The target is the ArnR1-like winged helix-turn-helix domain-containing protein from Sulfodiicoccus acidiphilus.

Target sequence: MRMLNKRELAIYLELRRKFGYLPFNIGDALSHMRPYFSPKVVLSVLRYLIKSGLVSEIDNFTFKLNDLEDYLFIDVVYPYLLRKASLRRRSQR

Starting nanobody, numbered sequentially along the chain: QVQLQESGGGLVQPGGSLRLSCAASGTTHPIYMLGWYRQAPGKERELVASIIYDEWIKYAESVEGRFTISRDNVKNTLYLQMNSLKPEDTAMYYCRDVDTDSWGQGTQVTVSS

Here is the predicted structure of the unmutated complex.
């Protein structure tokens, strides 16, 4: 899974601010985001967030957010630290 | 106030086809979040197919590959093409505008020999 871009992070974090980790209706999410992004853009990002595990689909119209910190640790922080540890081992040989 | 009117139901033999329509009125803008539901006697109403902004189309497992949801934004009309119909598809079919939680009155589909 690739790192989230600025648009994806903004949409995730704004939805997190509005709804927390509570279930939300897709219509309410699209309406809330309307001042910033078209429904097409928001739906495209939501599809990727579901694929990445940051959003869970409860039913066709109801969703919830998952913890961003777990995503950042698993997909960004830990791989970066492992690479740094590998580089240090090589330079110390 | 959005008003929804289903049509196209009827009696058909197993393996046959029907095309349901849902005409929307009482609004000046397109309806983008729509679903088809069905309710068989003695059962709970279930989602059959949904479409959101032509980008997000989903089907119930029991109808996938046989049913196709579509819409005409100019006519503000939702369609459900039902192919390879089975007796278990017999139900009252409803369309729903998800944004306003508005329902039509339903159209009966009966599949029997």
């Amino acid at each position: 899974m690739r790192m989230l871009n600025k648009r994806e992070l903004a949409i995730y974090l704004e939805l997190r601010r509005k709804f927390g980790y509570l279930p939300f209706n897709i219509g309410d999410a699209l309406s809330h985001m309307r001042p910033y992004f078209s429904p097409k853009v928001v739906l495209s990002v939501l599809r990727y967030l579901i694929k990445s595990g940051l959003v869970s689909e409860i039913d066709n119209f109801t969703f919830k957010l998952n913890d961003l910190e777990d995503y950042l640790f698993i997909d960004v922080v830990y791989p970066y630290l492992l690479r740094k540890a590998s580089l240090r081992r090589r330079s110390q040989r | 106030q959005v008003q929804l009117q289903e049509s196209g139901g009827g009696l058909v033999q197993p393996g046959g086809s029907l095309r349901l329509s849902c005409a929307a009125s009482g609004t000046t803008h397109p309806i983008y979040m729509l679903g088809w539901y069905r309710q068989a006697p003695g059962k709970e109403r279930e989602l059959v197919a949904s479409i959101i902004y032509d980008e997000w189309i989903k089907y119930a497992e029991s109808v996938e590959g046989r049913f196709t949801i579509s819409r005409d934004n100019v006519k503000n009309t939702l369609y459900l093409q039902m192919n390879s119909l089975k007796p278990e598809d017999t139900a009252m079919y409803y369309c729903r505008d998800v944004d306003t939680d508005s329902w039509g009155q339903g159209t009966q589909v009966t599949v029997s020999s």

All structures and binding effects here are computed rather than measured.

Assume E55W is introduced into the binder's CDR2. Is binding predicted to drop?

Prediction: Yes, so the starting design remains the reference. Glu55 forms a salt bridge with the target's Lys40 and a backbone hydrogen bond to its Arg47. The variant has no reliable modelled placement, perhaps because tryptophan brings bulk and no charge to this basic patch.

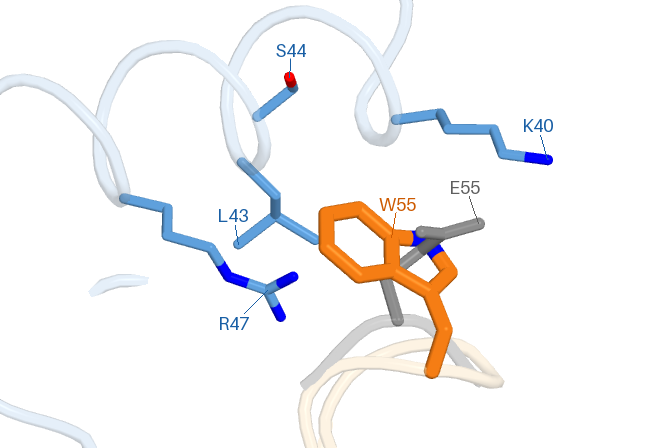
E55W near the target's Lys40 and Arg47, with the old side chain gray, the new one orange and target residues blue. Dashes in these pictures mark polar contacts in a single prediction; the description keeps to bonds found in a majority of the models.

Does the I52L, Y53E variant hold the target more tightly?

Prediction: Seemingly not; its grip loosens and its position becomes uncertain. In the reference's CDR2, Ile52 meets the target's Leu43 and Phe61, while Tyr53 covers Leu30, Pro39 and Leu43. Glutamate probably suits that nonpolar surface poorly, though either mutation could be responsible.

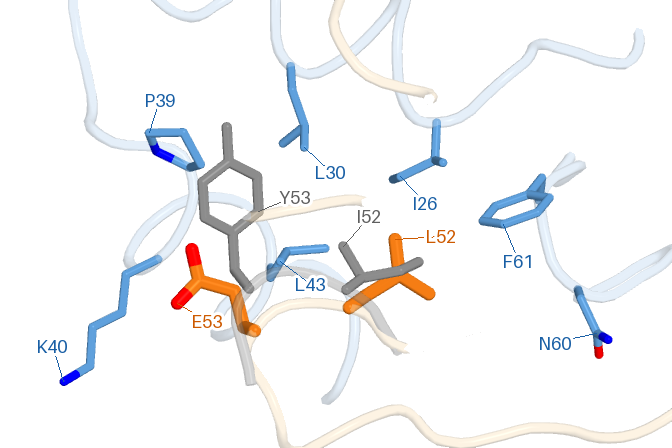
I52L and Y53E near the target's Leu30, Pro39, Leu43 and Phe61.

How would Y32N in CDR1 and V98I in CDR3 change the interaction?

Prediction: They would strengthen it, and this becomes the reference. Neither Tyr32 nor Asn32 consistently touches the target, and Ile98 rests on the target's Phe61 as valine did. The binder's Ser50 and Lys58 actually lose contact with the target's Asn60, so the contacts leave the gain unexplained.

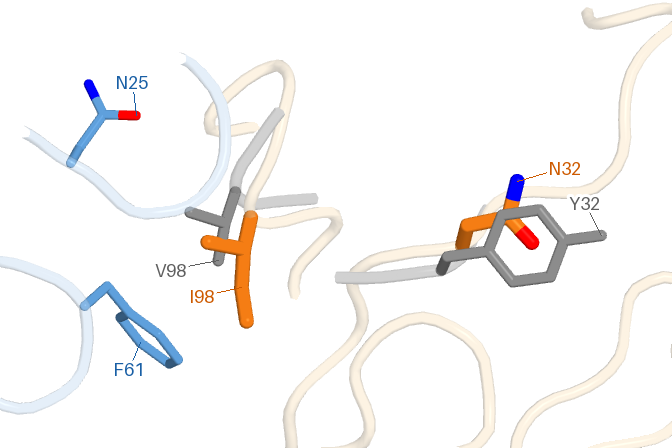
V98I and Y32N with the target's Asn25 and Phe61.

Assume L34A is made in CDR1. Is binding predicted to drop?

Prediction: No, it stays about level, and the reference is unchanged. Leu34 has no lasting target contact, and alanine only grazes the target's Phe61. The binder's Ser50 regains its hydrogen bond to Asn60 while its Trp56 leaves Ile26, changes that may offset each other.

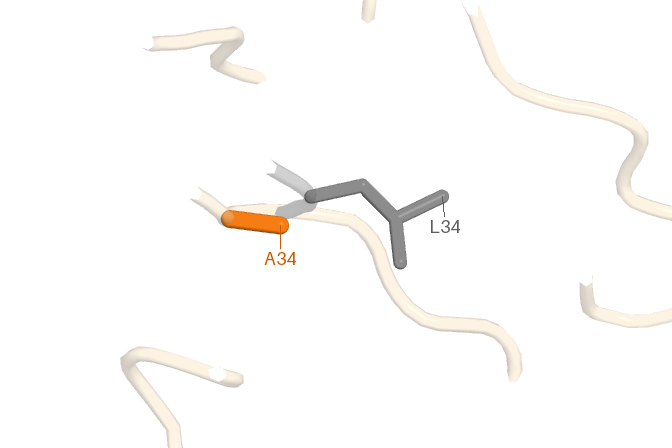
L34A, with no target residue close enough to draw.

Does the W56M variant grip the target more tightly?

Prediction: Seemingly not; its hold weakens. Trp56 in CDR2 lies against the target's Ile26, Leu43, Leu46, Ile50 and Phe63. With methionine, no dependable complex emerges, suggesting that a flexible chain fills this hydrophobic site less well than a flat ring.

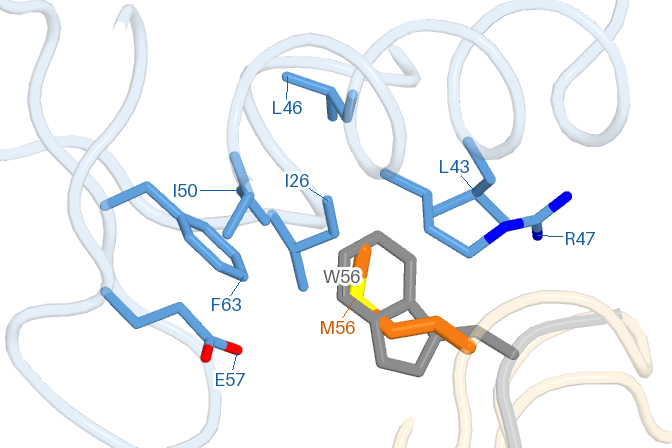
W56M among the target's Ile26, Leu43, Leu46, Ile50 and Phe63.

How would M33A with W56F change the interaction?

Prediction: They would weaken it greatly, leaving the binding arrangement unresolved. In CDR1, Met33 reaches the target's Gly27, which alanine may be too short to do. Phenylalanine also shrinks the binder's ring at 56, so the loss cannot be assigned to either mutation.

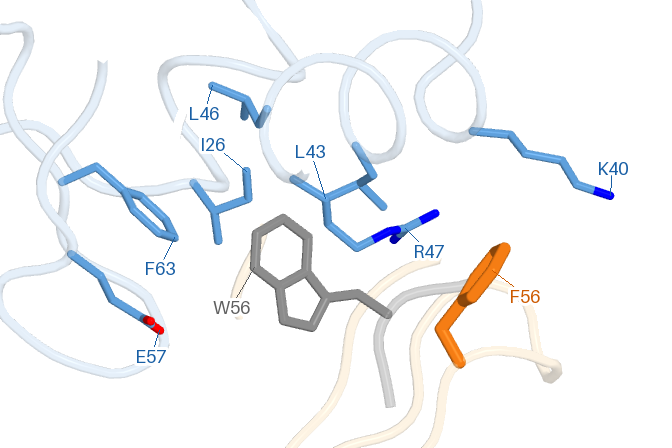
W56F near the target's Leu43, Leu46 and Phe63.

Assume E55Q and W56F are introduced together. Is binding predicted to drop?

Prediction: Yes, steeply, and the variant cannot be placed with confidence. In this reference, Glu55 touches the target's Lys40 and Leu43 and forms a salt bridge with Arg47. Glutamine keeps the size but removes the charge, a plausible cost, although the ring at 56 changes too.

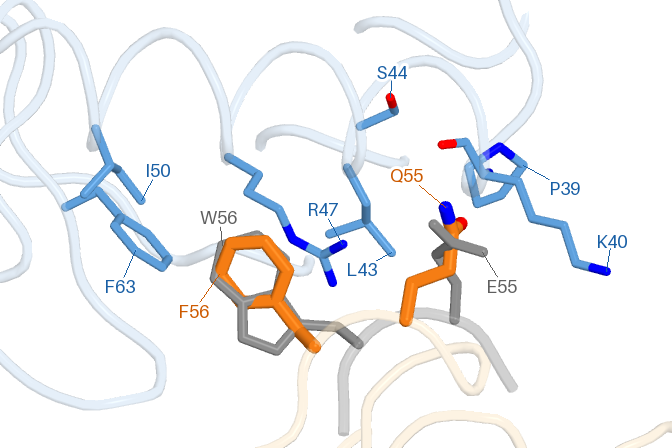
W56F and E55Q near the target's Lys40, Leu43, Arg47 and Phe63.

Does the R96M, I98R variant hold on more tightly?

Prediction: Seemingly not; its grip loosens sharply, with no clear docking position. In the reference's CDR3, Arg96 brushes the target's Phe61 and Ile98 sits against it. A charge in place of that hydrophobic contact may be costly, but removing Arg96 could also matter.

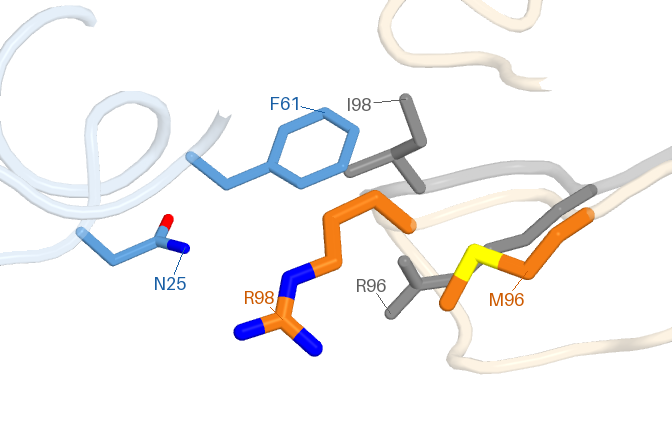
I98R and R96M with the target's Asn25 and Phe61.

How would M33I change the interaction?

Prediction: It would strengthen it, giving a new reference. Where methionine touched the target's Gly27, isoleucine meets Ile26 and Phe61, probably better partners for a branched hydrocarbon. The binder's Ile52 takes over from Trp56 against Ile26, and its Ser50 and Lys58 reconnect with Asn60.

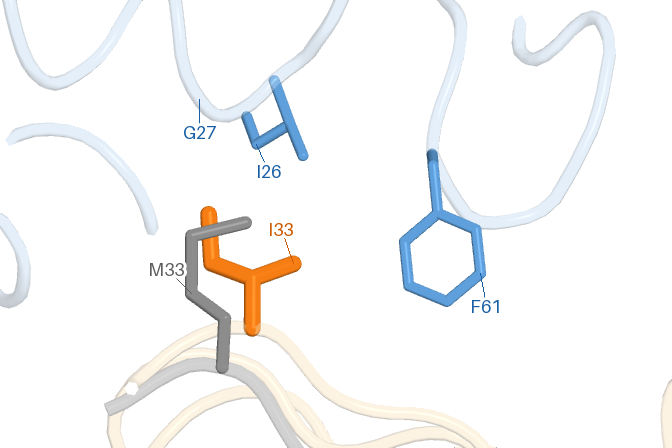
M33I beside the target's Ile26, Gly27 and Phe61.

Assume S50Y and E55R are made in CDR2. Is binding predicted to drop?

Prediction: Yes, heavily, and no convincing complex forms. The small Ser50 hydrogen-bonds to the target's Asn60 and touches Phe61, where tyrosine may not fit. Arginine at 55 would put a positive charge beside the target's Lys40 and Arg47. Either could do the damage.

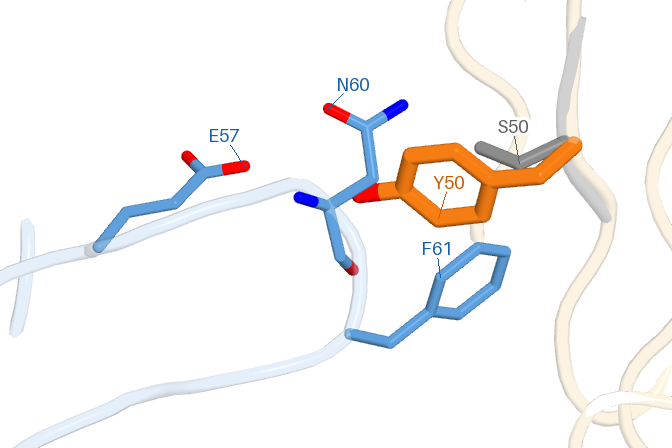
S50Y overlaid on the reference's pose, with the target's Glu57, Asn60 and Phe61.

Does the I52Y, K58S variant hold the target more tightly?

Prediction: Seemingly not; its grip loosens. Tyr52 keeps the target's Ile26 but trades Leu43 and Phe61 for Gly27 and Leu30. Ser58 gives up lysine's salt bridge to the target's Glu57, instead touching Phe61 and hydrogen-bonding to the Asn60 backbone. The binder shifts, and its Ile33 loses Ile26 and Phe61, which the new contacts apparently cannot offset.

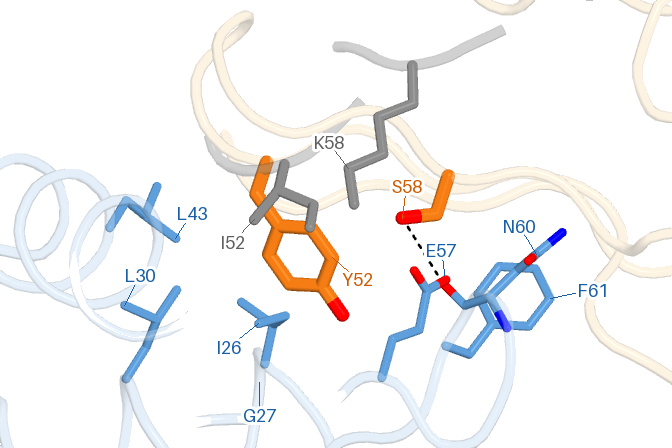
I52Y and K58S near the target's Ile26, Leu30, Glu57, Asn60 and Phe61.

How would L34A change the interaction now that the reference carries Ile33?

Prediction: It would strengthen it, and the mutation is kept. Leucine and alanine both just skim the target's Phe61, and the binder's Lys58 loses contact with Asn60, so the contacts offer no explanation. Since L34A was about neutral beside Met33, its effect seems to depend on its neighbor.

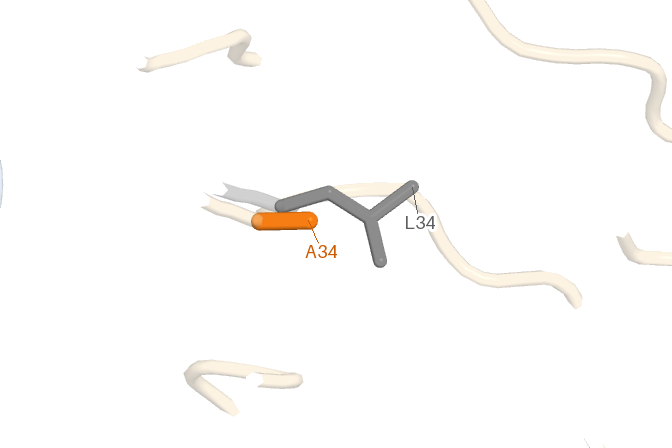
L34A, shown without target residues because none lies close enough.

Assume W56L and I98V are introduced. Is binding predicted to drop?

Prediction: Yes. Leu56 retains the target's Arg47 and Phe63 but loses tryptophan's contacts with Leu43, Leu46 and Ile50, while Val98 still meets Phe61. Despite gains elsewhere, including a salt bridge from the binder's Glu55 to Arg47, leucine probably leaves too much of the site uncovered.

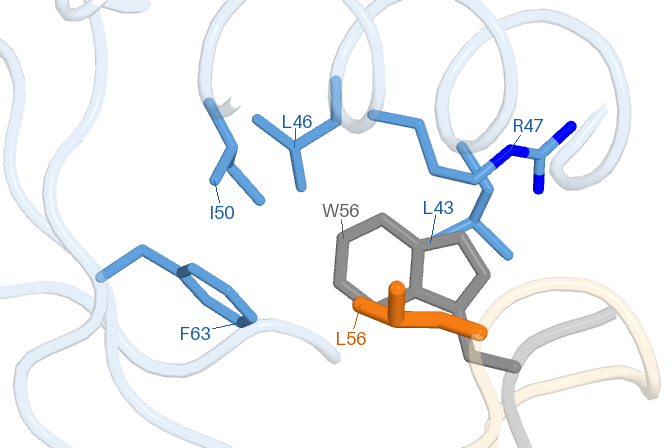
W56L among the target's Leu43, Leu46, Arg47, Ile50 and Phe63.

Does the W56F, I98V variant hold on more tightly?

Prediction: Seemingly yes, and it becomes the reference. Phe56 preserves tryptophan's contacts with the target's Leu43, Leu46, Arg47, Ile50 and Phe63. Val98 stays on Phe61, and the binder's Tyr53 regains Leu43. Only residue 56 differs from the previous round, so phenylalanine is favored over leucine. Its earlier losses may reflect the accompanying mutations or the older reference.

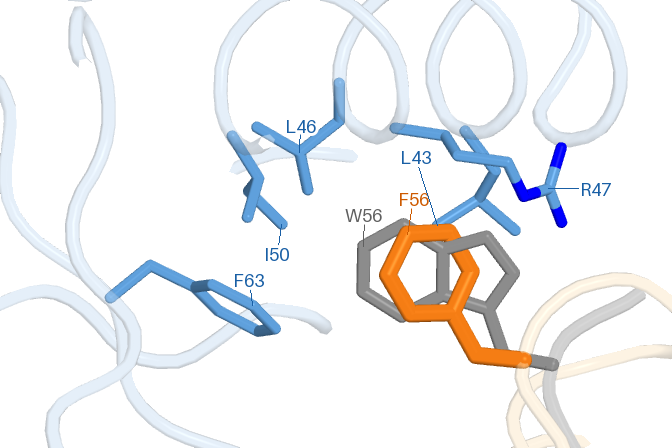
W56F among the target's Leu43, Leu46, Arg47, Ile50 and Phe63.

How would S50A with D99V change the interaction?

Prediction: They would weaken it greatly. Ala50 still touches the target's Asn60 and Phe61 but lacks the hydroxyl that bonded to Asn60. In CDR3, Val99 loses aspartate's faint contact with the target's Gly27, and the binder's framework Leu47 leaves Phe61. The missing hydrogen bond is a plausible cause, though it is not tested alone.

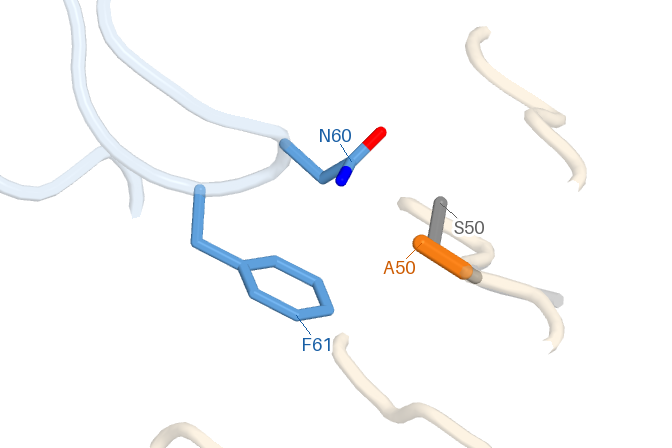
S50A beside the target's Asn60 and Phe61.

Assume I52T is introduced. Is binding predicted to drop?

Prediction: Yes, sharply, and the binder's position becomes doubtful. Ile52 nestles among the target's Ile26, Leu43 and Phe61. Threonine is branched too, but smaller and polar, so it probably fills this oily site poorly.

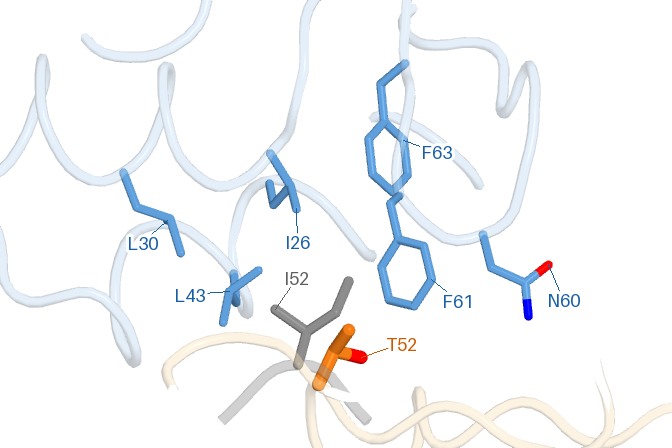
I52T overlaid on the reference's pose, near the target's Ile26, Leu43 and Phe61.

Does the A34I, K58I variant grip the target more tightly?

Prediction: Seemingly not; its hold is much weaker, with no trustworthy arrangement. Isoleucine at 58 cannot replace lysine's salt bridge to the target's Glu57. At 34, where alanine only grazes the target's Phe61, it restores bulk. The two effects cannot be separated.

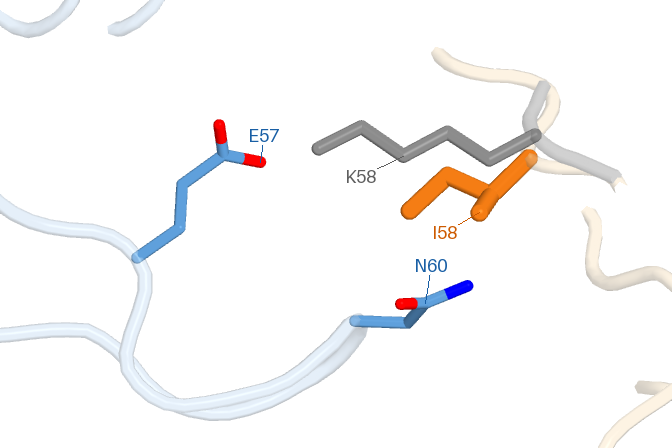
K58I overlaid on the reference's pose, with the target's Glu57 and Asn60.

The best design is the reference from round 14, carrying Y32N, M33I, L34A and W56F, with Val98 restored. It has a confidently modelled interface and is predicted to bind far better than the start.

Final sequence: QVQLQESGGGLVQPGGSLRLSCAASGTTHPINIAGWYRQAPGKERELVASIIYDEFIKYAESVEGRFTISRDNVKNTLYLQMNSLKPEDTAMYYCRDVDTDSWGQGTQVTVSS

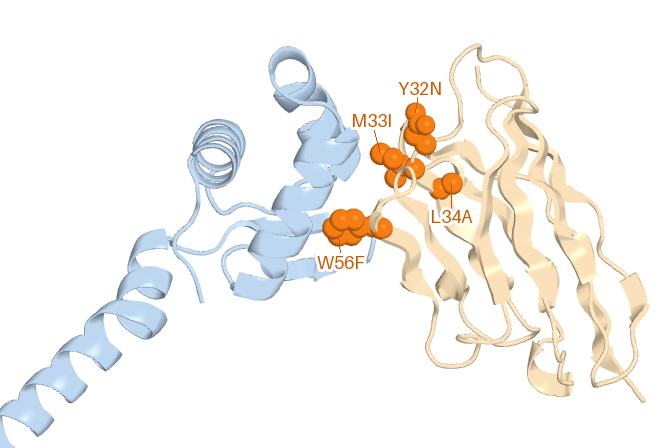
The final complex, with the target pale blue, the binder pale orange and side chains that differ from the start as orange spheres.

The predictions favor a hydrophobic interface carried mainly by CDR2. The binder's Ile33 and Ile52 meet the target's Ile26 and Phe61, with Leu47 and Val98 also against Phe61. Tyr53 covers the target's Leu30, Pro39 and Leu43. Position 56 prefers an aromatic ring, phenylalanine in the best design, against the target's Leu43, Leu46, Ile50 and Phe63. Alanine suits position 34 once Ile33 is present.

Around that core, the predictions favor keeping the binder's Glu55 by the target's Lys40 and Arg47, its Lys58 opposite Glu57, and the small hydroxyl of its Ser50 at Asn60, although much of this evidence comes from paired mutations. They discourage a polar residue at 52, nonaromatic residues at 56 and, more tentatively, charges at 53 or 98 and the loss of either salt bridge.